Engineer: A phenylalanine juts from a helix of our target, a cell wall hydrolase SleB domain-containing protein from Candidatus Thorarchaeota archaeon SMTZ-45.

The target sequence: MNGEGQVYTADAINPLDVDSTLMAKMIFAEDAGGGPQAWIAVGNAALNRLKSGRYGKSLSQVIKGMSSAIQTKSPQWQKADNLEFNDFEQRVFNKIKDVTDGLVSGKIPDTIKGATHFENLNRFPLPYWAKDMDAVARVGRHTYFREKPRLDTKKGE

The starting minibinder, 67 residues long: MKLSLKQLKKLIKKAKKENPGFFGDFFDDDDIDDIDFEDWLDEEDLEVLYEKLYDYFKDEDGEDLFK

Predicted structure:
Amino acid sequence: MNGEGQVYTADAINPLDVDSTLMAKMIFAEDAGGGPQAWIAVGNAALNRLKSGRYGKSLSQVIKGMSSAIQTKSPQWQKADNLEFNDFEQRVFNKIKDVTDGLVSGKIPDTIKGATHFENLNRFPLPYWAKDMDAVARVGRHTYFREKPRLDTKKGE
Amino acid sequence: MKLSLKQLKKLIKKAKKENPGFFGDFFDDDDIDDIDFEDWLDEEDLEVLYEKLYDYFKDEDGEDLFK
């Protein structure tokens, strides 16, 4: 903030709202029925990926790279991408959007201990990438995974 | 709302069996009985859900399912 506040309308596009909306669409496509705690966890995985610098330089790049629903253009993603909801779906999306607004604004803390990956192990086998990661949380239907500590941590003894 | 939560879950199961993409992945096939609707859906949300189910079944099975 430059001390005068952000009251001007020269740029009506709010970058945080664009990011929040994309995150909400991804969460709708991946876990719409999971409820607020599950939505928070999926969103934190995206934010943790962005923070790591290894999965993209923007939240948009990170989200598009992490979501199989986006990559496969699932029916649920197509509804969200086009904002073509029935009245019940719209109410759920609005609840997700409230969560993602809080996530991208930094008001909701990380609940998954820095995890960057997740999978529904009740439906799918352990992914190949999980062998190099630690399972650090379970939220809703997903197990959340974090990279193992660096092997050279002993070097500074 | 005219239906109990138990009746609502039964109708959701029927709708998903007939149209697996009815709510997309909202209600995974093994979750419906375990969904705690009141955990994050308020009464107005549930009334809207009821209305969507009523509209779906009214077109296919008539109104008797909601008696």
């Amino acid at each position: 903030m430059n001390g005068e506040g952000q009251v001007y309308t020269a740029d009506a596009i709010n970058p945080l709202d664009v990011d929040s909306t994309l995150m909400a669409k991804m969460i709708f496509a991946e876990d719409a029925g999971g409820g607020p705690q599950a939505w928070i966890a999926v969103g934190n995985a995206a934010l943790n990926r962005l923070k790591s610098g290894r999965y993209g330089k923007s939240l948009s790049q990170v989200i598009k790279g992490m979501s199989s629903a986006i990559q496969t253009k699932s029916p649920q993603w197509q509804k969200a991408d086009n904002l073509e909801f029935n009245d019940f779906e719209q109410r759920v999306f609005n609840k997700i959007k409230d969560v993602t607004d809080g996530l991208v604004s930094g008001k909701i803390p990380d609940t998954i201990k820095g995890a960057t990956h997740f999978e529904n192990l009740n439906r799918f086998p352990l992914p190949y990438w999980a062998k190099d990661m630690d399972a650090v949380a379970r939220v809703g239907r997903h197990t959340y995974f974090r990279e193992k500590p660096r092997l050279d941590t002993k070097k500074g003894e | 709302m005219k239906l109990s939560l138990k009746q609502l879950k039964k109708l959701i199961k029927k709708a998903k069996k007939e149209n697996p993409g009815f709510f997309g992945d909202f209600f995974d096939d093994d979750d419906i009985d375990d969904i705690d609707f009141e955990d994050w859906l308020d009464e107005e949300d549930l009334e809207v859900l009821y209305e969507k189910l009523y509209d779906y079944f009214k077109d296919e099975d008539g109104e008797d399912l909601f008696k």

Analyst: That phenylalanine is the target's F88, with R91 and K95 farther along its helix. Every structure and outcome here is a computer prediction, with nothing measured. Mutations are in the binder, the residues they touch are the target's, and each mutant is compared with the parent, the best design so far.

Engineer: In the binder's third helix, E44 forms a salt bridge with the target's R91, and D45 with R91 and K95. In which direction does E44R+D45L push binding?

Analyst: Sharply downward in the prediction, with no reliable bound arrangement. Removing acids and adding an arginine beside a positive patch probably costs attraction, though the mutations can't be judged separately here.

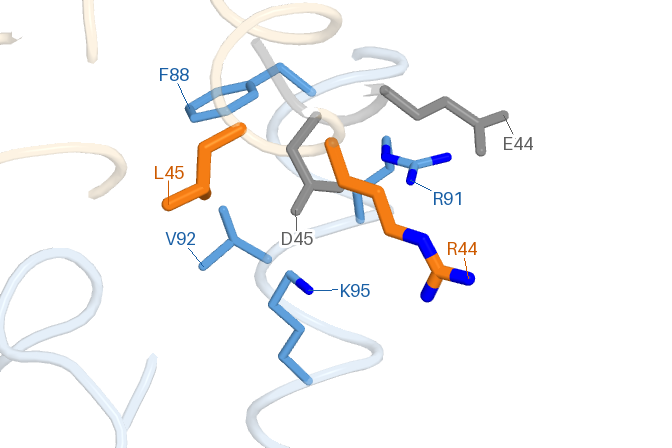
E44R+D45L overlaid on the parent's pose near R91 and K95, with old side chains gray, new ones orange and target residues blue. Dashes in these pictures mark polar contacts in a single prediction; the text counts only contacts that most of the models share.

Engineer: In the binder's loops, G21 grazes K79, while W40 rests against G33, G35, P36, W39, V92 and K95. What's the likely effect of G21D+W40M?

Analyst: Likely a large loss in binding, and no convincing complex emerges. The tryptophan's broad contact makes its removal the suspect, but G21D could contribute.

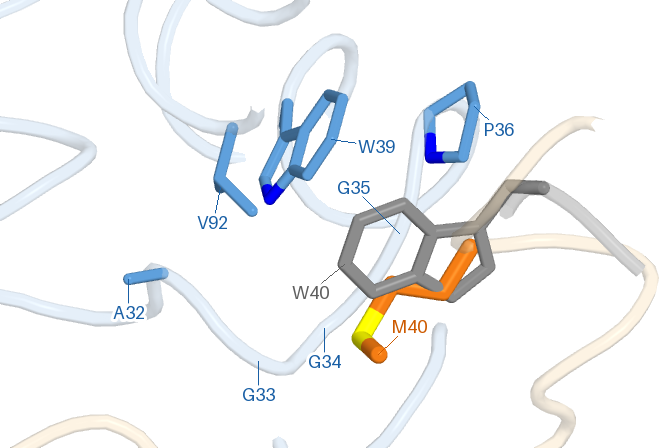
W40M beside the target's G33, G35, P36, W39 and V92.

Engineer: Does W40M alone, in that same pocket, make a worse binder than the parent?

Analyst: Yes, it is predicted to bind far worse, again without a dependable placement. So W40M suffices for the loss. A thin, flexible methionine probably can't cover the glycine and proline surface as a flat indole does.

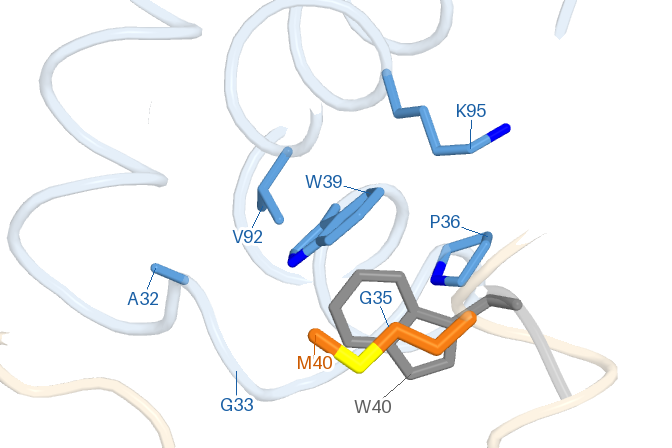
W40M amid the target's G33, P36, W39, V92 and K95.

Engineer: The binder's K52, in helix three, touches N86 and makes a salt bridge with D87. Does the K52I mutant retain less affinity than the parent?

Analyst: No, it is predicted to hold more, and becomes the parent. I52 meets N86, D87 and now F88, so greasy contact with the ring may outweigh the charge pair. Elsewhere, the binder's D29 loses its salt bridge to R123.

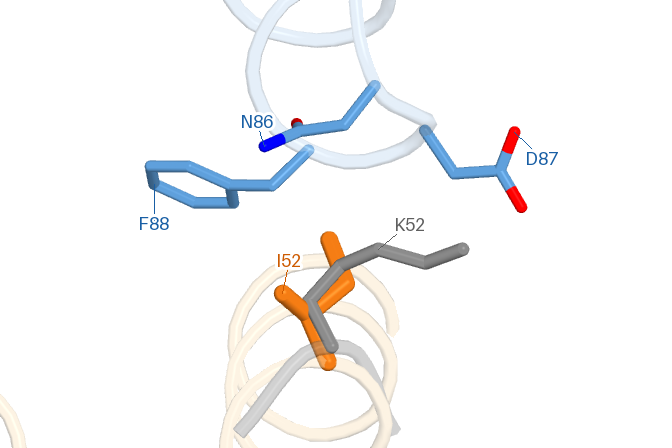
K52I next to the target's N86, D87 and F88.

Engineer: Does D45S, replacing the acid paired with R91 and K95, strengthen or weaken the complex?

Analyst: It weakens the modelled complex greatly, leaving no trustworthy docking. A short, neutral serine presumably can't hold those positive side chains.

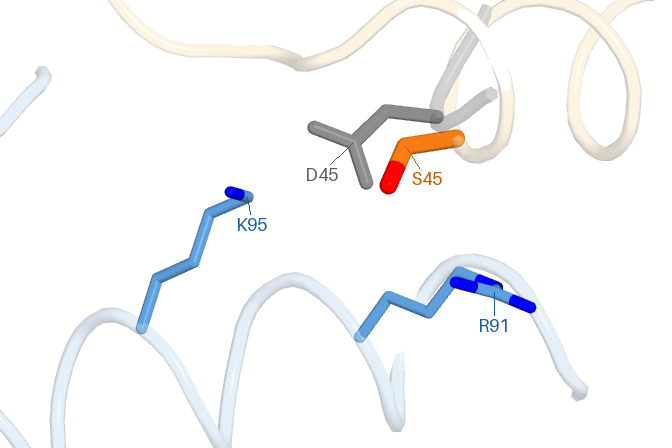
D45S with the target's R91 and K95.

Engineer: I'm planning to introduce E44M, where the glutamate pairs with R91. What happens to binding?

Analyst: Predicted binding decreases steeply, and the binder finds no clear position. Methionine has similar length but no charge, which suggests that charge matters here.

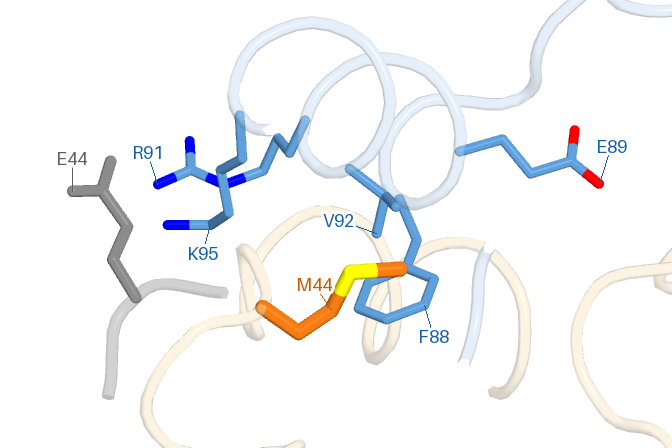
E44M superimposed on the parent's pose near the target's F88, R91 and K95.

Engineer: And E44D, at that same partner of R91? Which way does it push binding?

Analyst: Nowhere; predicted binding stays put, and we keep the parent. D44 only brushes R91, so nearby negative charge may be enough without a close salt bridge.

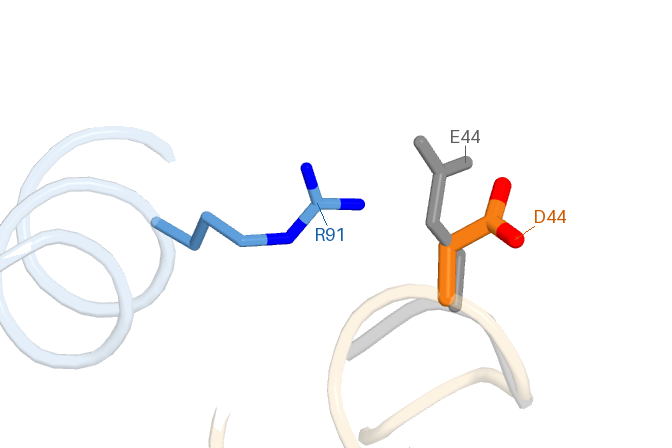
E44D beside the target's R91.

Engineer: The binder's K16, in helix one, and D29, in a loop, have no lasting target contact in this parent. What's the likely effect of K16I+D29I?

Analyst: Likely a gain in binding, and both carry forward. Neither isoleucine holds a steady contact, so the interface doesn't explain the gain, and neither can take the credit alone.

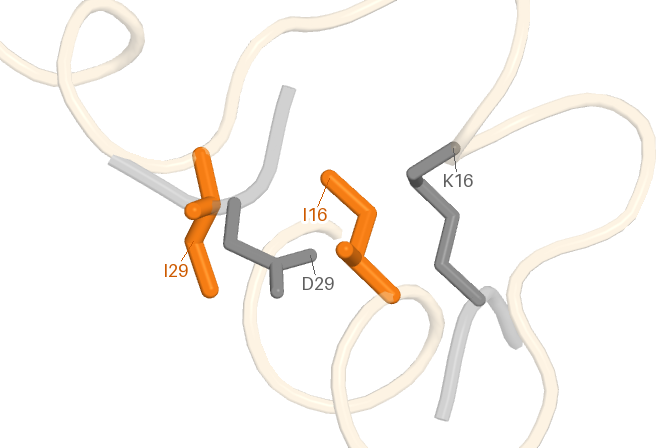
K16I+D29I, with no target residue close enough to draw.

Engineer: D39, in a binder loop, just skims P36. Is the D39E mutant a worse binder than the parent?

Analyst: No, it is expected to bind about the same, and isn't kept. E39 lightly touches P36 and Q37, probably too marginally to matter. The binder's D31 loses its salt bridge to R141 at no evident cost.

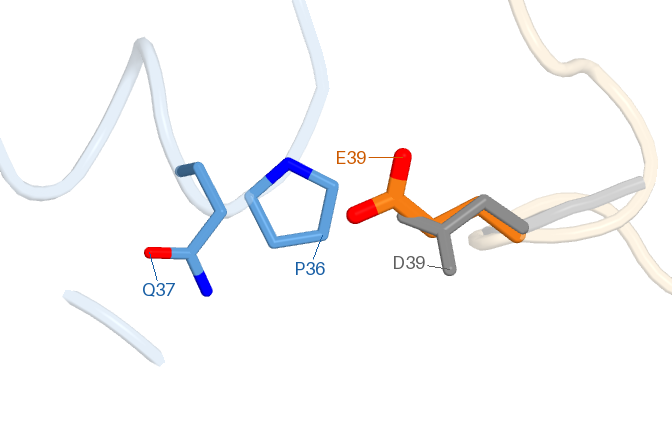
D39E near the target's P36 and Q37.

Engineer: The binder's loop residue D30 makes glancing contact with R123. Does D30G retain less affinity?

Analyst: Yes, it retains less in the prediction. G30 has no stable partner, though the binder's E44 and I52 gain contact with R91 and D87, respectively. So faint a lost contact explains little; glycine may loosen the loop, or the charge may help from a distance.

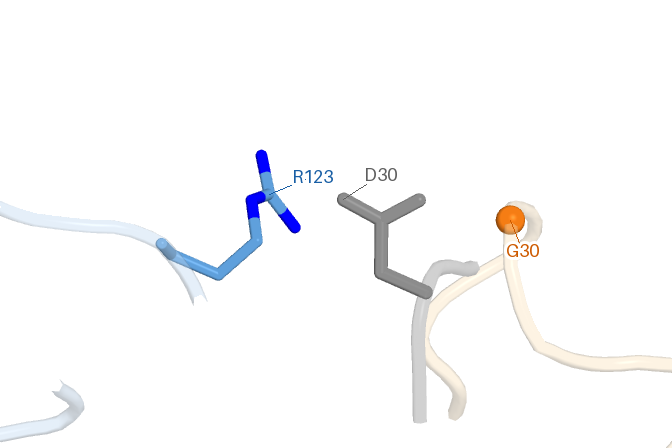
D30G near the target's R123.

Engineer: Next door, D31 lies against R141 and forms a salt bridge with it. Does D31Y strengthen or weaken the complex?

Analyst: It strengthens the predicted complex, giving a new parent. Y31 hydrogen-bonds to N122 and lies against it, G140 and R141. The binder's F26 gains backbone hydrogen bonds with G33 and R141, and its F27 reaches G33. A neutral, polar residue here may let the whole stretch settle closer.

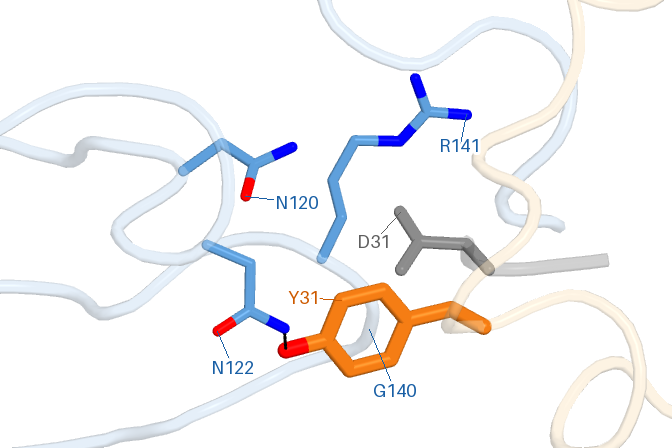
D31Y among the target's N120, N122, G140 and R141.

Engineer: I'm planning D25N+D39E. D25, in the binder's second helix, leans on Q76, and D39 skims P36. What happens to binding?

Analyst: Predicted binding stays put, as does the parent. N25 keeps the Q76 contact and E39 sits more firmly on P36. These conservative swaps seem to change little.

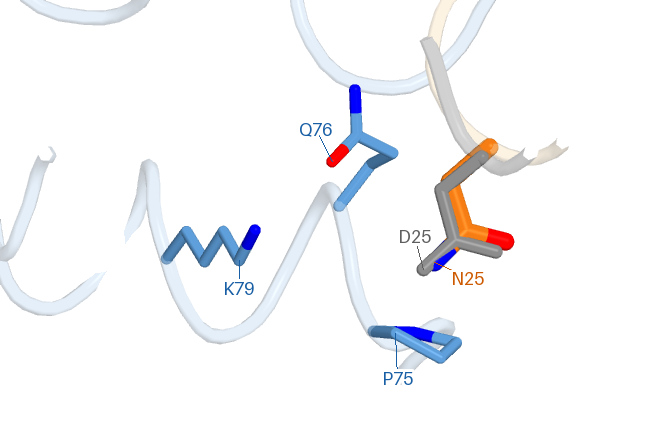
D25N with the target's P75, Q76 and K79.

Engineer: In which direction does D39E alone push this parent, where D39 still only grazes P36?

Analyst: Again nowhere in the prediction, so D39 stays. E39 brushes P36 and Q37, and either acid appears to suit this edge.

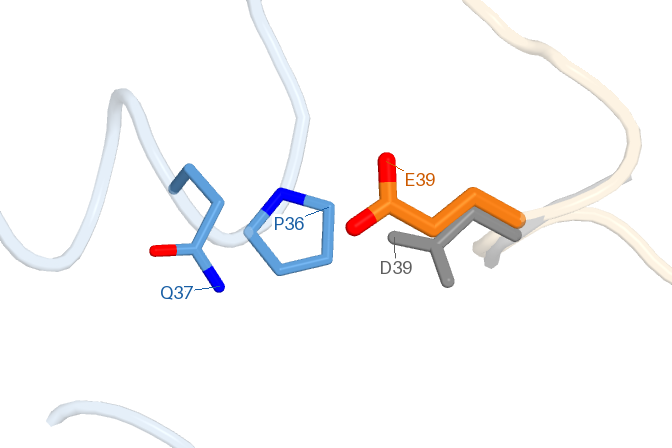
D39E alongside the target's P36 and Q37.

Engineer: What's the likely effect of D25Y, at the Q76 contact?

Analyst: Likely no real change in binding, so it isn't adopted. Y25 touches P75 as well as Q76, but extra contact at this apparently tolerant position buys nothing.

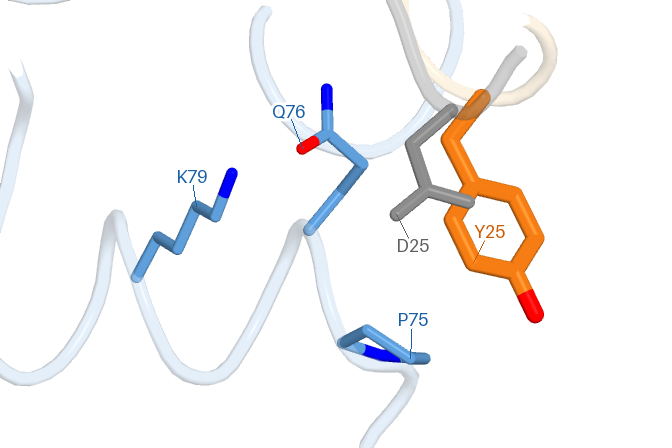
D25Y facing the target's P75, Q76 and K79.

Engineer: F22, in the binder's second helix, lightly touches K79, N86 and E89, while D45 bridges R91 and K95. Does F22V+D45N bind worse than the parent?

Analyst: Yes, far worse by prediction. V22 has no lasting contact. N45 hydrogen-bonds to R91 but forms no salt bridge, and the binder's L41 now meets K95. The missing charge is a plausible cause, given D45S, though F22V may share the blame.

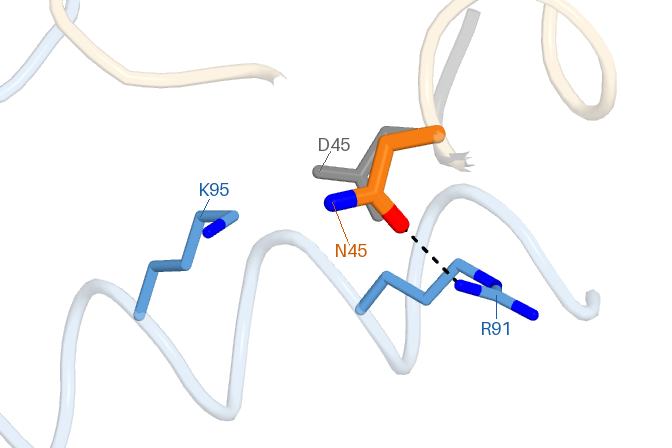
D45N facing the target's R91 and K95.

Engineer: D25 rests on Q76, and Y31 contacts N122, G140 and R141. Does D25N+Y31N retain less affinity?

Analyst: No, its computed affinity is about the same, and the parent stands. N25 stays on Q76, while N31 keeps G140 and R141 but loses N122. The earlier gain may therefore owe more to replacing aspartate than to tyrosine's ring or hydrogen bond.

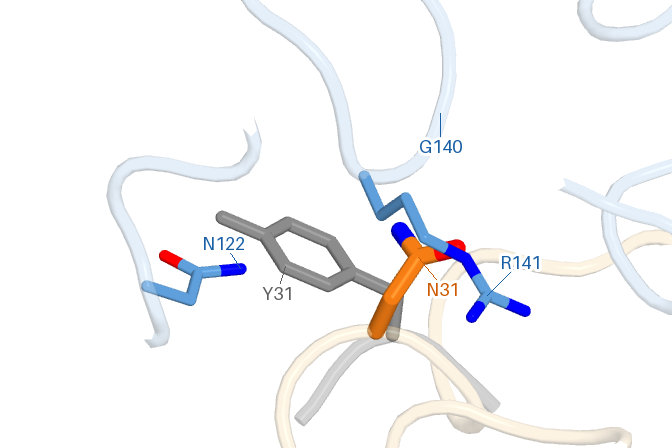
Y31N by the target's N122, G140 and R141.

Engineer: Does D45Y, in place of the salt bridges to R91 and K95, strengthen or weaken the complex?

Analyst: It is predicted to weaken it badly. Y45 lies against both residues, and the binder's W40 loses its backbone hydrogen bond to K95. Bulk apparently can't substitute for charge.

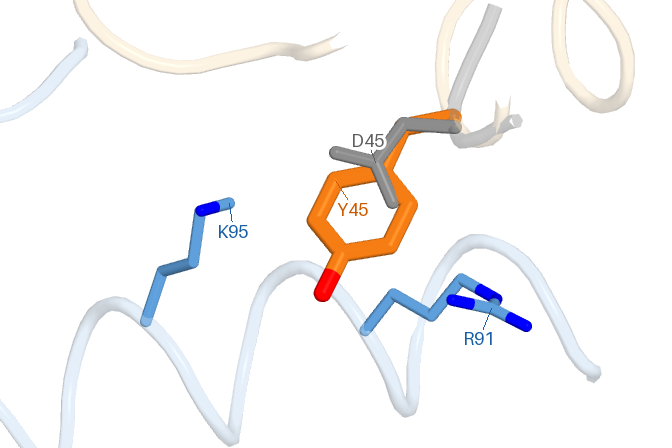
D45Y against the target's R91 and K95.

Engineer: I'm planning D45E, at that same link to R91 and K95. What happens to binding?

Analyst: Modelled binding decreases, though less than with the neutral replacements. E45 touches both but keeps a salt bridge only with K95, while the binder's F22 gains contact with F88. The longer side chain probably misplaces the carboxylate.

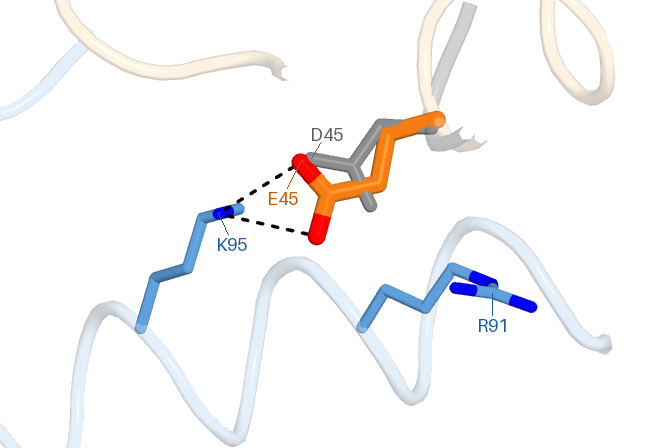
D45E with the target's R91 and K95.

Engineer: V48, in the binder's third helix, sits against D87, F88 and R91. In which direction does V48R push binding?

Analyst: Predicted binding holds level, so V48 stays. R48 keeps D87 and F88, perhaps through its hydrocarbon stem, but leaves R91. Elsewhere in the binder, F22 reaches F88, D42 pairs with R91, and F26 loses E89.

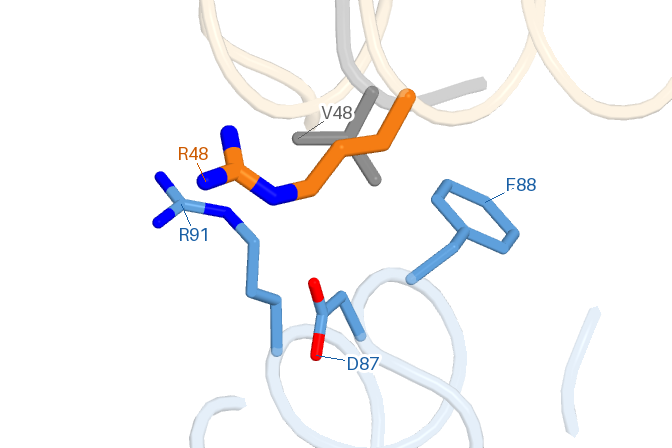
V48R beside the target's D87, F88 and R91.

Engineer: Which design comes out best overall?

Analyst: The one carrying K16I+D29I+D31Y+K52I. It is predicted to bind far better than the start, with a confidently modelled interface.

Its sequence: MKLSLKQLKKLIKKAIKENPGFFGDFFDIDYIDDIDFEDWLDEEDLEVLYEILYDYFKDEDGEDLFK

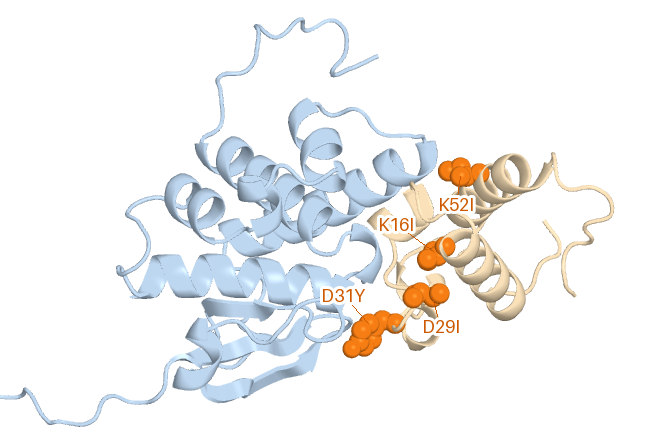
The final complex, with the target pale blue, the binder pale orange and the side chains that differ from the start as orange spheres.

Engineer: So what does this target want from a binder?

Analyst: The predictions favor acids facing the target's R91 and K95: aspartate specifically at binder position 45, and either acid at 44. They favor tryptophan at 40, over the target's G33, G35, P36, W39 and V92. They also favor a hydrophobic surround for the target's F88, supplied by the binder's F26, L41, V48, L49 and I52, although 48 accepts arginine and F26, L41 and L49 are untested.

Near the target's G140 and R141, a neutral polar residue at binder position 31 is preferred, with tyrosine and asparagine looking comparable. Positions 25 and 39 tolerate the swaps tried, and the isoleucines at 16 and 29 help as a pair for unclear reasons. The changes to avoid, on these predictions, are removing the negative charge at 44 or 45, lengthening D45, trading W40 for methionine and putting glycine at 30.